Nanobody substitutions against a DUF3781 domain-containing protein

The target is a DUF3781 domain-containing protein from Solobacterium.

Target sequence: MNCSKYHWWGNDDDWKECIERYAKDVKEILSHNTKILKNETIEKFLLNIDNINVTSEGRIRIKESLNLNLEDVVEYCKNKISDKNCKISREGKNWICITDDIKILVNACSYMIVSAKKR

Starting nanobody, numbered sequentially rather than by an antibody scheme: QVQLVESGGGLVQAGGSLRLSCGASGTISLILAYGWYRQASGKQRELVASIVLMRGSNYADSVKGRFTISRDNAKNTVYLQMNSLKPEDTAVYYCKAYDIGEEENTWYWGQGTQVTVSS

Co-folded model of the target and the binder:
């Protein structure tokens, strides 16, 4: 069954299968990002990923930096961070999320996107 | 093993509100997804709301805009806020959760809580 990462809604059987397939992706993310961090884990960060946000000014800067025509910069960054190839680490007060094409910094306390830039 | 216990059901007049809770207890690893299902007398059980780690929430068309699913990961609890209730919402409501561990992934069901909406 074809289950897109953007289509979590379907009939009951499709939902169950999509969640089971998604579990493999989540386990890959956790396996790829295995660092143990003081008082915080990559698992905890991902559990709270829906809390990330951006200021109005940050939205404009990120759209310009990434040359995006998207309305939802936050959703774009969430999808990049949730990609199984995204390498997540902690540096100081920020989560460092590195994909094939961009680097995203998220403040670990406030969950505000500090920057998102092309690599 | 994980046990799911629903609460908050009851009798309410049309137009009213109820908040359902589903507490997860036992040996919990990582609950990837929660779903709220309902089953009206003589009908098939249907998924009405879901919340998935790093993917947000989804709703059946029949409840969209009236129901809100949320989760409190610290309490291992999922909620369903039901507003503008209609007699057609009368059903037994069940929570469902997918716990993913290192060796096995397991779906769990609650026992259900009755919601009755009088006209």
């Amino acid at each position: 069954m074809n289950c897109s990462k953007y289509h979590w809604w379907g009939n009951d059987d499709d939902w169950k299968e999509c969640i089971e397939r998604y579990a493999k992706d989540v386990k890959e993310i956790l396996s790829h990002n295995t660092k143990i961090l003081k008082n915080e884990t990559i698992e905890k960060f991902l559990l709270n990923i829906d809390n990330i946000n951006v200021t109005s000014e940050g939205r404009i800067r990120i759209k310009e930096s990434l040359n995006l025509n998207l309305e939802d910069v936050v959703e774009y960054c969430k999808n990049k961070i949730s990609d199984k190839n995204c390498k997540i680490s902690r540096e100081g007060k920020n989560w460092i999320c590195i994909t094939d094409d961009i680097k995203i910094l998220v403040n670990a306390c406030s969950y505000m996107i500090v920057s998102a830039k092309k690599r | 093993q994980v046990q799911l216990v629903e609460s908050g059901g009851g009798l309410v007049q049309a137009g009213g509100s109820l908040r359902l809770s589903c507490g997860a207890s036992g040996t919990i690893s990582l609950i990837l997804a929660y779903g709220w299902y309902r089953q009206a007398s003589g009908k098939q059980r249907e998924l009405v709301a879901s919340i998935v780690l790093m993917r947000g929430s989804n709703y059946a068309d029949s409840v969209k805009g009236r129901f809100t699913i949320s989760r409190d990961n610290a309490k291992n609890t999922v909620y369903l806020q039901m507003n503008s209730l209609k007699p057609e919402d009368t059903a037994v409501y069940y929570c469902k959760a997918y716990d993913i561990g290192e060796e096995e992934n397991t779906w769990y069901w609650g026992q259900g809580t009755q919601v009755t909406v009088s006209s």

Every structure and binding outcome described here is a computational prediction, not a measurement.

Trial 1 makes N105K in the binder's CDR3, where Asn105 hydrogen-bonds to target Lys27. The substitution is predicted to improve binding, and the variant becomes the reference, the design from which further trials are made and against which they are judged. Lys105 has no lasting contact, and binder Gly101 also lets go of Lys27. In CDR2, however, the Met54 backbone gains a hydrogen bond to target Asp50, and Arg55 bonds to target Asn79 and Ser82. Releasing CDR3 may let CDR2 settle more closely.

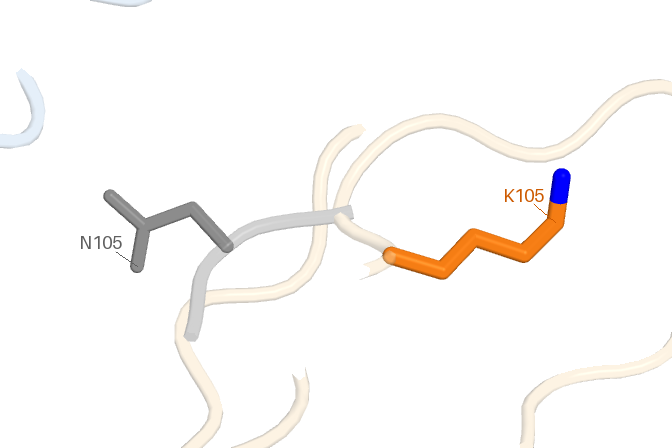
N105K with the old binder laid onto the new pose, the old side chain gray and the new one orange; target residues, blue in the close-ups, are too distant to be drawn here. Throughout, dashed lines are the polar contacts of just the one model drawn; the text follows the consensus of the predictions, so the two can differ.

Trial 2 makes Y34L in CDR1, where Tyr34 only grazes target Trp15. The modelled interaction gets much weaker. Leu34 grazes Trp15 too, while binder Leu30 loses target Glu43. The contacts explain little here; the aromatic ring may support the nanobody's own loops.

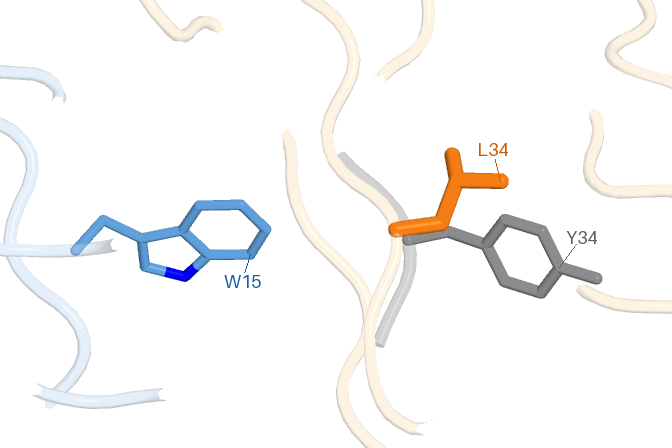
Y34L beside target Trp15.

Trial 3 combines S29K in CDR1 with N58H in CDR2. Ser29 has no stable partner, and Asn58 lightly brushes target His7, Trp8 and Trp9. The pair comes out ahead in the prediction, and both substitutions enter the reference. His58 rests against Trp8, and Lys29 just reaches target Glu43. Ring-to-ring packing and charge attraction could each help, but their shares cannot be separated.

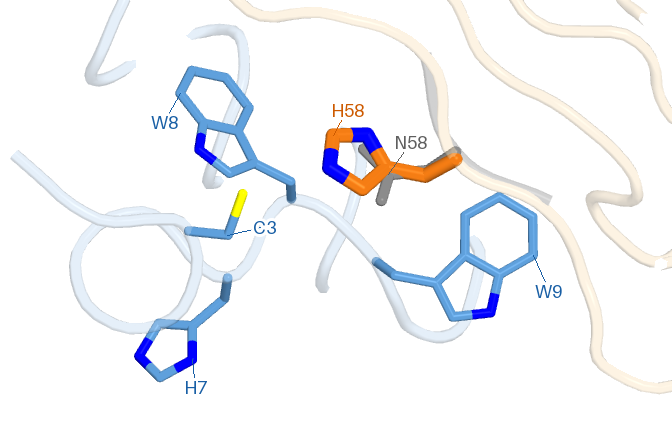
N58H with target Cys3, His7, Trp8 and Trp9.

Trial 4 pairs R55L in CDR2 with Y98L in CDR3. Arg55 lies against target Tyr22 and hydrogen-bonds to Asn79 and Ser82, while Tyr98 covers target Ile19 and Ala23. The pair is predicted to be severely damaging, and no reliable binding arrangement emerges. Leucine has neither arginine's polar tip nor tyrosine's broad ring, and either loss could matter.

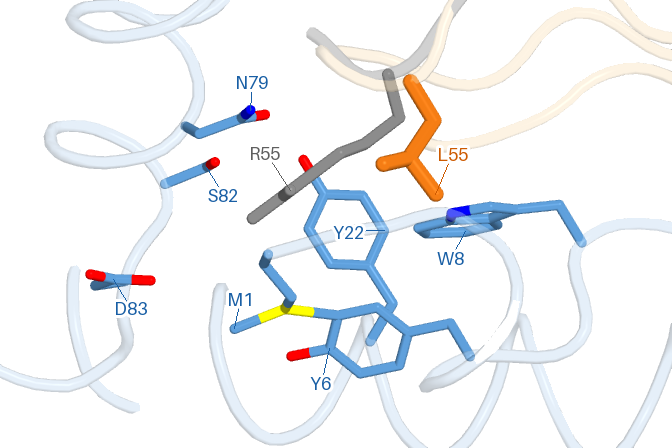
R55L laid onto the earlier design's pose, near target Tyr6, Trp8, Tyr22, Asn79 and Ser82.

Trial 5 makes L53S in CDR2. Leu53 touches target Leu46 and Leu47, and its backbone hydrogen-bonds to target Tyr22. The variant comes out far behind in the prediction. Ser53 keeps the backbone bond but loses the packing, and hydrogen bonds from binder Met54, Arg55 and Asn73 disappear. A nonpolar side chain here probably helps seat the surrounding region.

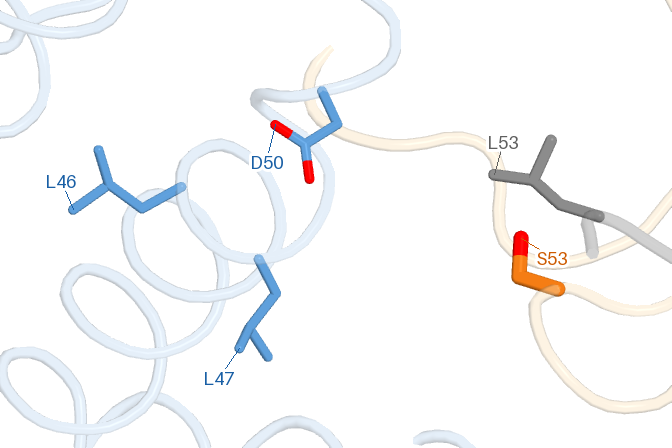
L53S with target Leu46, Leu47 and Asp50.

Trial 6 combines the reversion K29S with M54Y in CDR2. Lys29 skims target Glu43, and Met54 sits among target Leu46, Ile49 and Ser82 with its backbone bonded to Asp50. Together they are predicted to impair binding greatly. The binder's placement becomes uncertain. A rigid ring may not fit where flexible methionine does, though the loss of the lysine may also contribute.

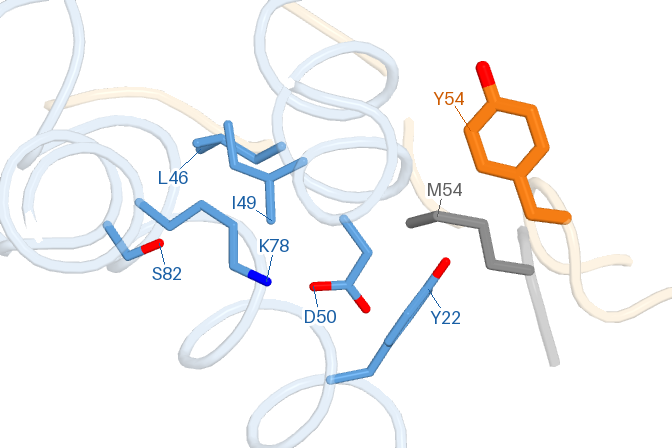
M54Y among target Tyr22, Leu46, Ile49, Asp50, Lys78 and Ser82.

Trial 7 makes V52W in CDR2, where Val52 nestles among target Trp8, Ile19 and Tyr22. The modelled interaction gets far weaker, with no dependable pose. Tryptophan is probably too large for a space already walled by bulky side chains.

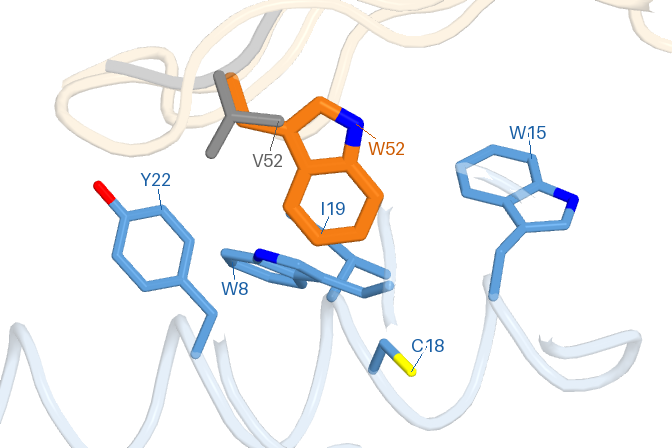
V52W with target Trp8, Trp15, Cys18, Ile19 and Tyr22.

Trial 8 makes L32I in CDR1, where Leu32 meets Tyr22, Ala23 and Val26 on a target helix. The substitution is predicted to be advantageous and joins the reference. Ile32 keeps Tyr22 and Val26 and gives up Ala23. Target Asp50 now also contacts binder Leu53 and hydrogen-bonds to framework Asn73. Branching nearer the backbone may adjust the fit on the helix so that neighbouring loops can close in.

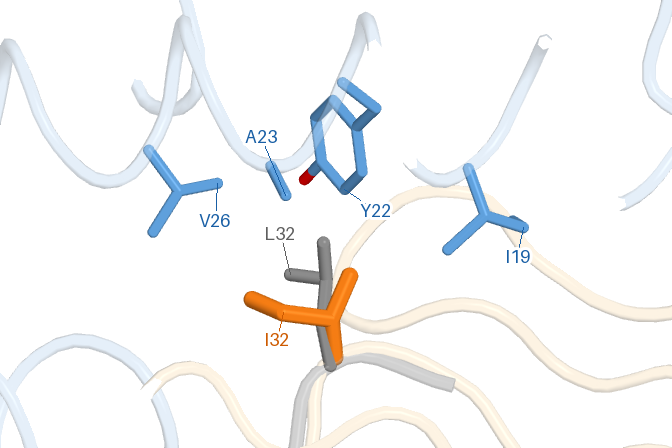
L32I against target Ile19, Tyr22, Ala23 and Val26.

Trial 9 makes M54F and H58D, both in CDR2. Met54 contacts target Leu46, Ile49, Asp50 and Ser82, and His58 lies against target Trp8 and Trp9. The variant falls far behind in the prediction and cannot be placed with confidence. A stiff ring at 54 or a negative charge beside the tryptophans could be responsible.

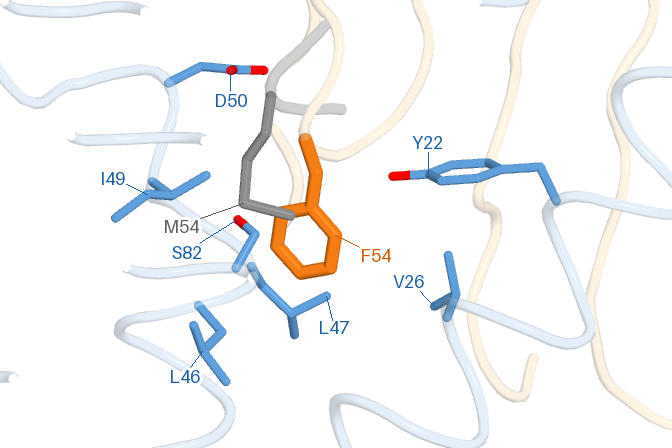
M54F with target residues including Leu46, Ile49, Asp50 and Ser82.

Trial 10 makes H58D alone, replacing the ring that meets target Trp8 and Trp9. It is predicted to impair binding sharply. Asp58 touches and hydrogen-bonds to Trp9 but leaves Trp8. Binder Ser50 loses its hydrogen bond to target Trp15, and binder Ile32 slides from target Tyr22 toward Ile19 and Ala23. A small carboxylate seems a poor substitute for a ring on this aromatic surface. H58D could by itself account for trial 9, so the effect of M54F remains unknown.

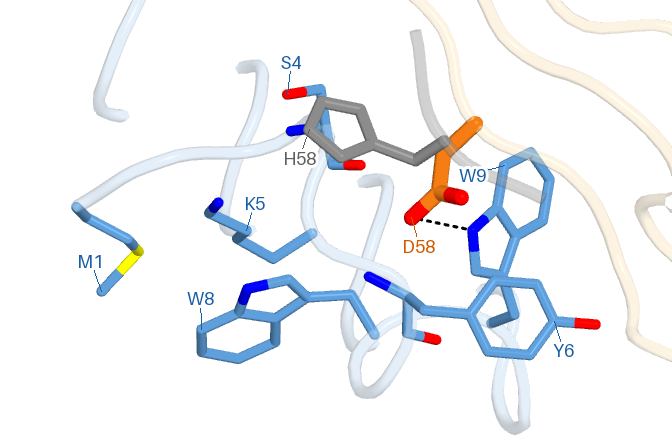
H58D near target Lys5, Tyr6, Trp8 and Trp9.

Trial 11 makes L53I. In the reference, Leu53 touches target Leu47 and Asp50 and bonds through its backbone to Tyr22. The modelled interaction gets weaker. Ile53 keeps all of these and adds target Leu46, so the contacts do not explain the decline.

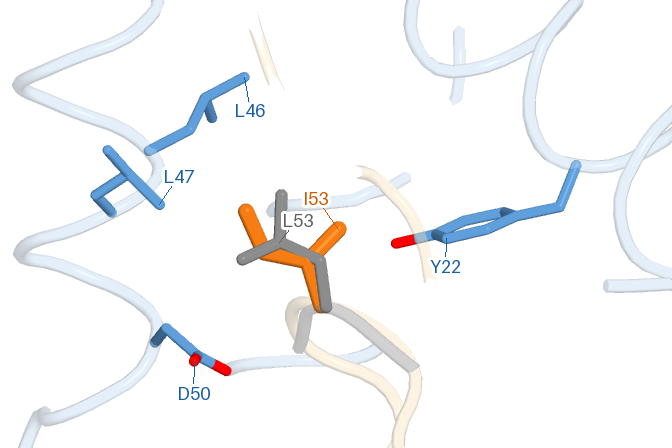
L53I with target Tyr22, Leu46, Leu47 and Asp50.

Trial 12 makes Y98F, removing the hydroxyl from the CDR3 ring that covers target Ile19 and Ala23. The substitution is predicted to be tolerated, finishing about level, and the reference keeps tyrosine. Phe98 has the same partners, which suggests that the hydroxyl adds little.

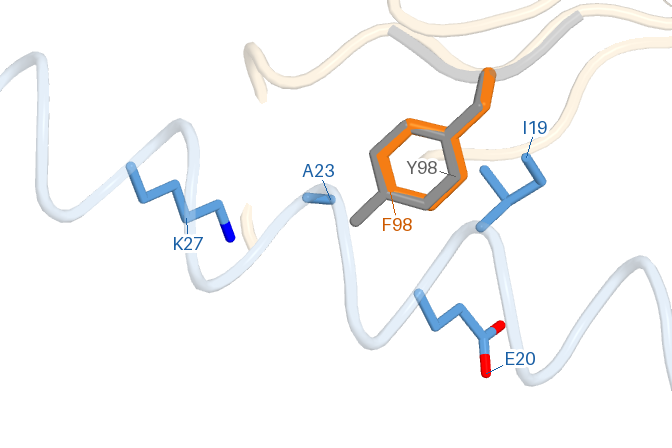
Y98F with target Ile19, Glu20, Ala23 and Lys27.

Trial 13 combines R55M and Y59Q in CDR2. Arg55 runs along target Tyr6, Trp8 and Tyr22 and hydrogen-bonds to Asn79 and Ser82, whereas Tyr59 only brushes target Trp9. The pair is predicted to be highly damaging. Met55 retains just Tyr22, Gln59 has no persistent contact, and binder Ile32 shifts off target Tyr22 and Val26. Losing arginine's hydrogen bonds would fit both this result and trial 4, although neither isolates position 55.

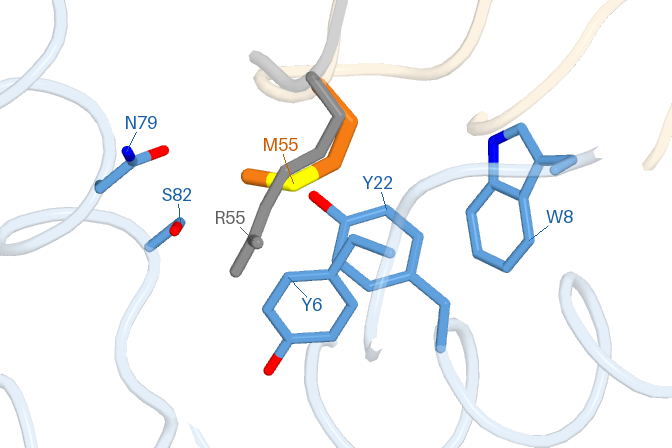
R55M with target Tyr6, Trp8, Tyr22, Asn79 and Ser82.

Trial 14 makes L30T in CDR1, where binder Leu30 leans on target Glu43 and Leu47. Predicted binding gets much weaker, and the complex has no well-defined arrangement. The shorter, more polar threonine probably cannot supply the same packing against this helix.

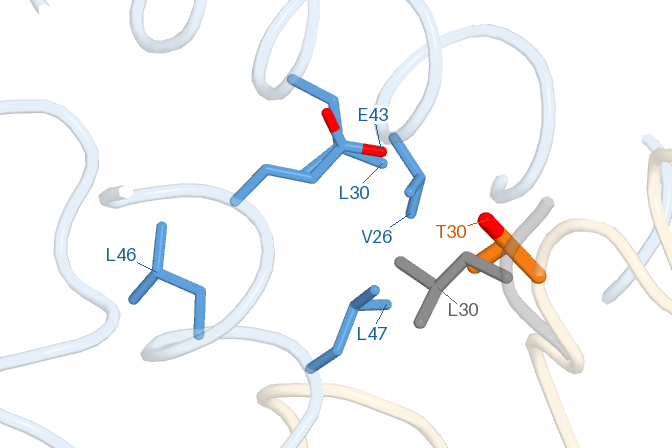
L30T facing the target's Val26, Leu30, Glu43, Leu46 and Leu47.

Trial 15 makes L53P, at the CDR2 residue that touches target Leu47 and Asp50 and bonds through its backbone to Tyr22. The variant comes out far behind in the prediction, without a trustworthy pose. Proline restricts the backbone and lacks an amide hydrogen, so it may distort the loop.

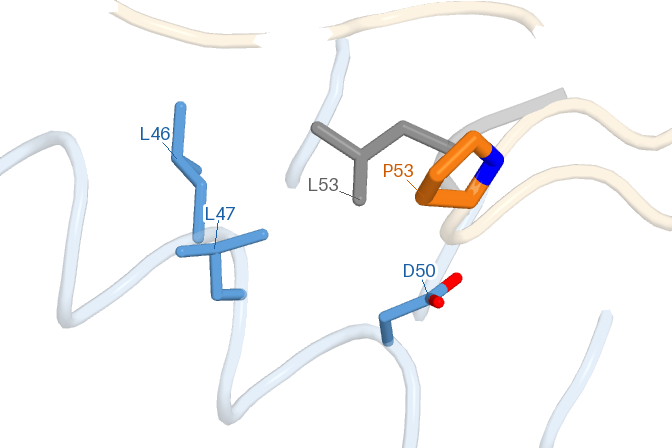
L53P laid onto the earlier design's pose, beside target Leu46, Leu47 and Asp50.

Trial 16 makes I32N in CDR1, where Ile32 rests on target Tyr22 and Val26. It is predicted to impair binding severely, and the binder finds no settled position. Burying a polar amide against this nonpolar patch is likely to be costly.

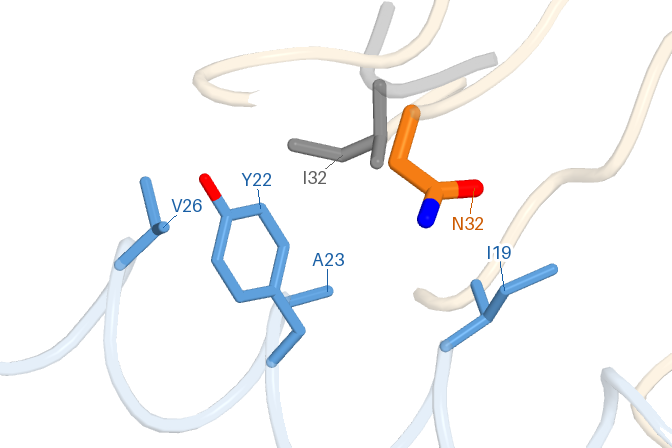
I32N with target Ile19, Tyr22, Ala23 and Val26.

Trial 17 makes I32W at the same contact with target Tyr22 and Val26. The modelled interaction gets far weaker, again with uncertain placement. Tryptophan is hydrophobic but much larger, which suggests that size matters here as well as polarity.

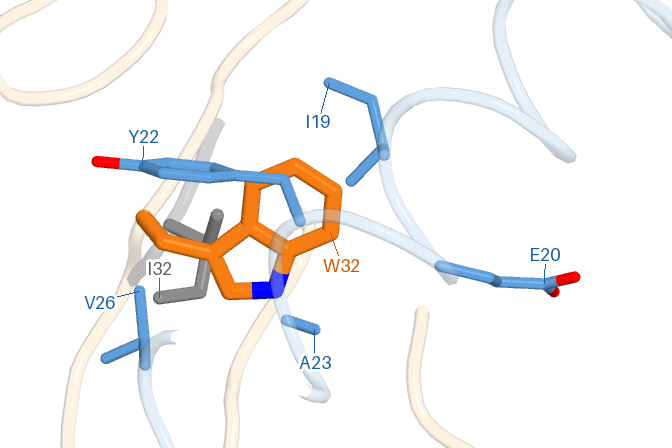
I32W laid onto the earlier design's pose, with target Ile19, Glu20, Tyr22, Ala23 and Val26.

Trial 18 makes L30F, replacing the binder leucine that meets target Glu43 and Leu47. The substitution is predicted to be very damaging. Phe30 keeps both partners and adds target Val26 and Leu46, but binder Lys29 loses the salt bridge it makes with Glu43 in the reference, and binder Ile32 leaves target Tyr22. The larger ring appears to gain its contacts by displacing the rest of CDR1.

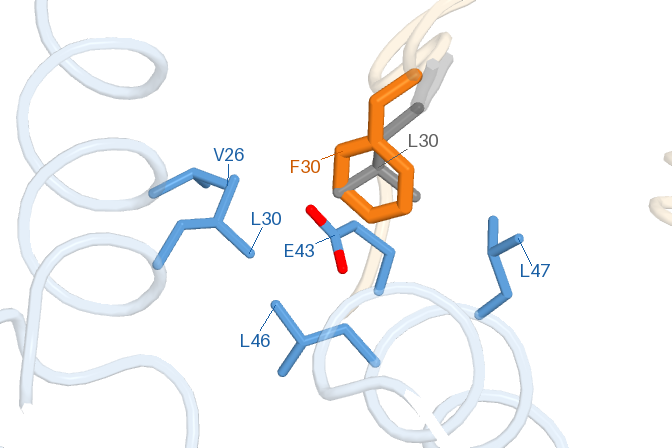
L30F with the target's Val26, Leu30, Glu43, Leu46 and Leu47.

Trial 19 pairs L30M in CDR1 with I100Q in CDR3. Binder Leu30 touches target Glu43 and Leu47, and Ile100 touches target Val26 and Lys27. The pair ends far behind in the prediction and yields no reliable complex. The altered shape at 30, the added polarity at 100, or both may be the cause.

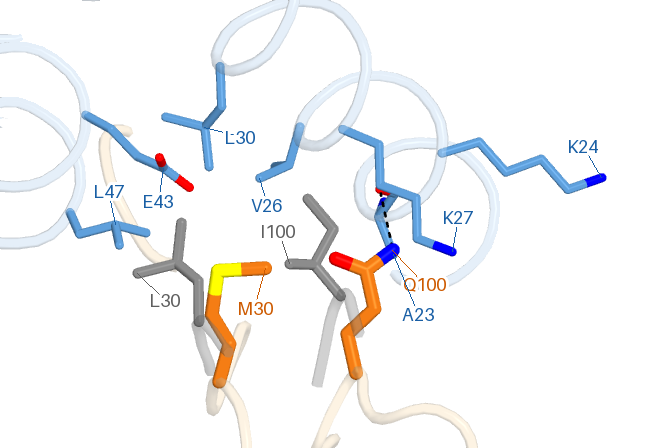
I100Q and L30M with target residues including Val26, Lys27, Glu43 and Leu47.

The best design overall is the reference from trial 8, carrying S29K, L32I, N58H and N105K. It comes out far ahead of the starting nanobody in the prediction, and its interface is modelled with confidence.

Final sequence: QVQLVESGGGLVQAGGSLRLSCGASGTIKLIIAYGWYRQASGKQRELVASIVLMRGSHYADSVKGRFTISRDNAKNTVYLQMNSLKPEDTAVYYCKAYDIGEEEKTWYWGQGTQVTVSS

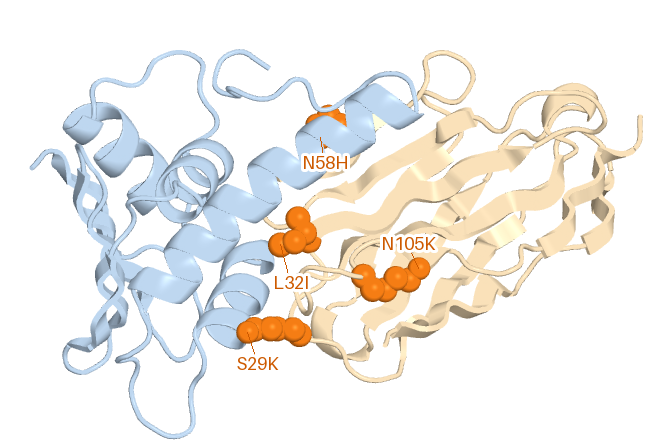
The whole final complex, with the target pale blue, the binder pale orange and the side chains that differ from the start as orange spheres.

Against this target, the predictions favor closely fitted aliphatic side chains on the helices. Binder Ile32 and Val52 flank target Tyr22, while binder Leu30, Leu53 and Met54 cover the target stretch from Glu43 to Asp50. Rings appear to suit binder position 58, against target Trp8 and Trp9, and position 98, where tyrosine and phenylalanine serve about equally.

The favored design also has Arg55 hydrogen-bonded to target Asn79 and Ser82 and Lys29 paired with target Glu43, though neither is tested alone. Lysine is preferred to asparagine at binder position 105 despite having no steady contact. The binder's Ala33, Tyr37, Leu47, Ser50, Lys96 and Trp107 meet the target helix around Asp12, Trp15 and Ile19, but are never varied.

The predictions disfavor large aromatics at binder positions 30, 32 and 52, small polar residues at 30, 32 and 53, proline or isoleucine at 53, aspartate at 58 and leucine at 34. They favor preserving the fit of the whole interface over adding contacts at a single position.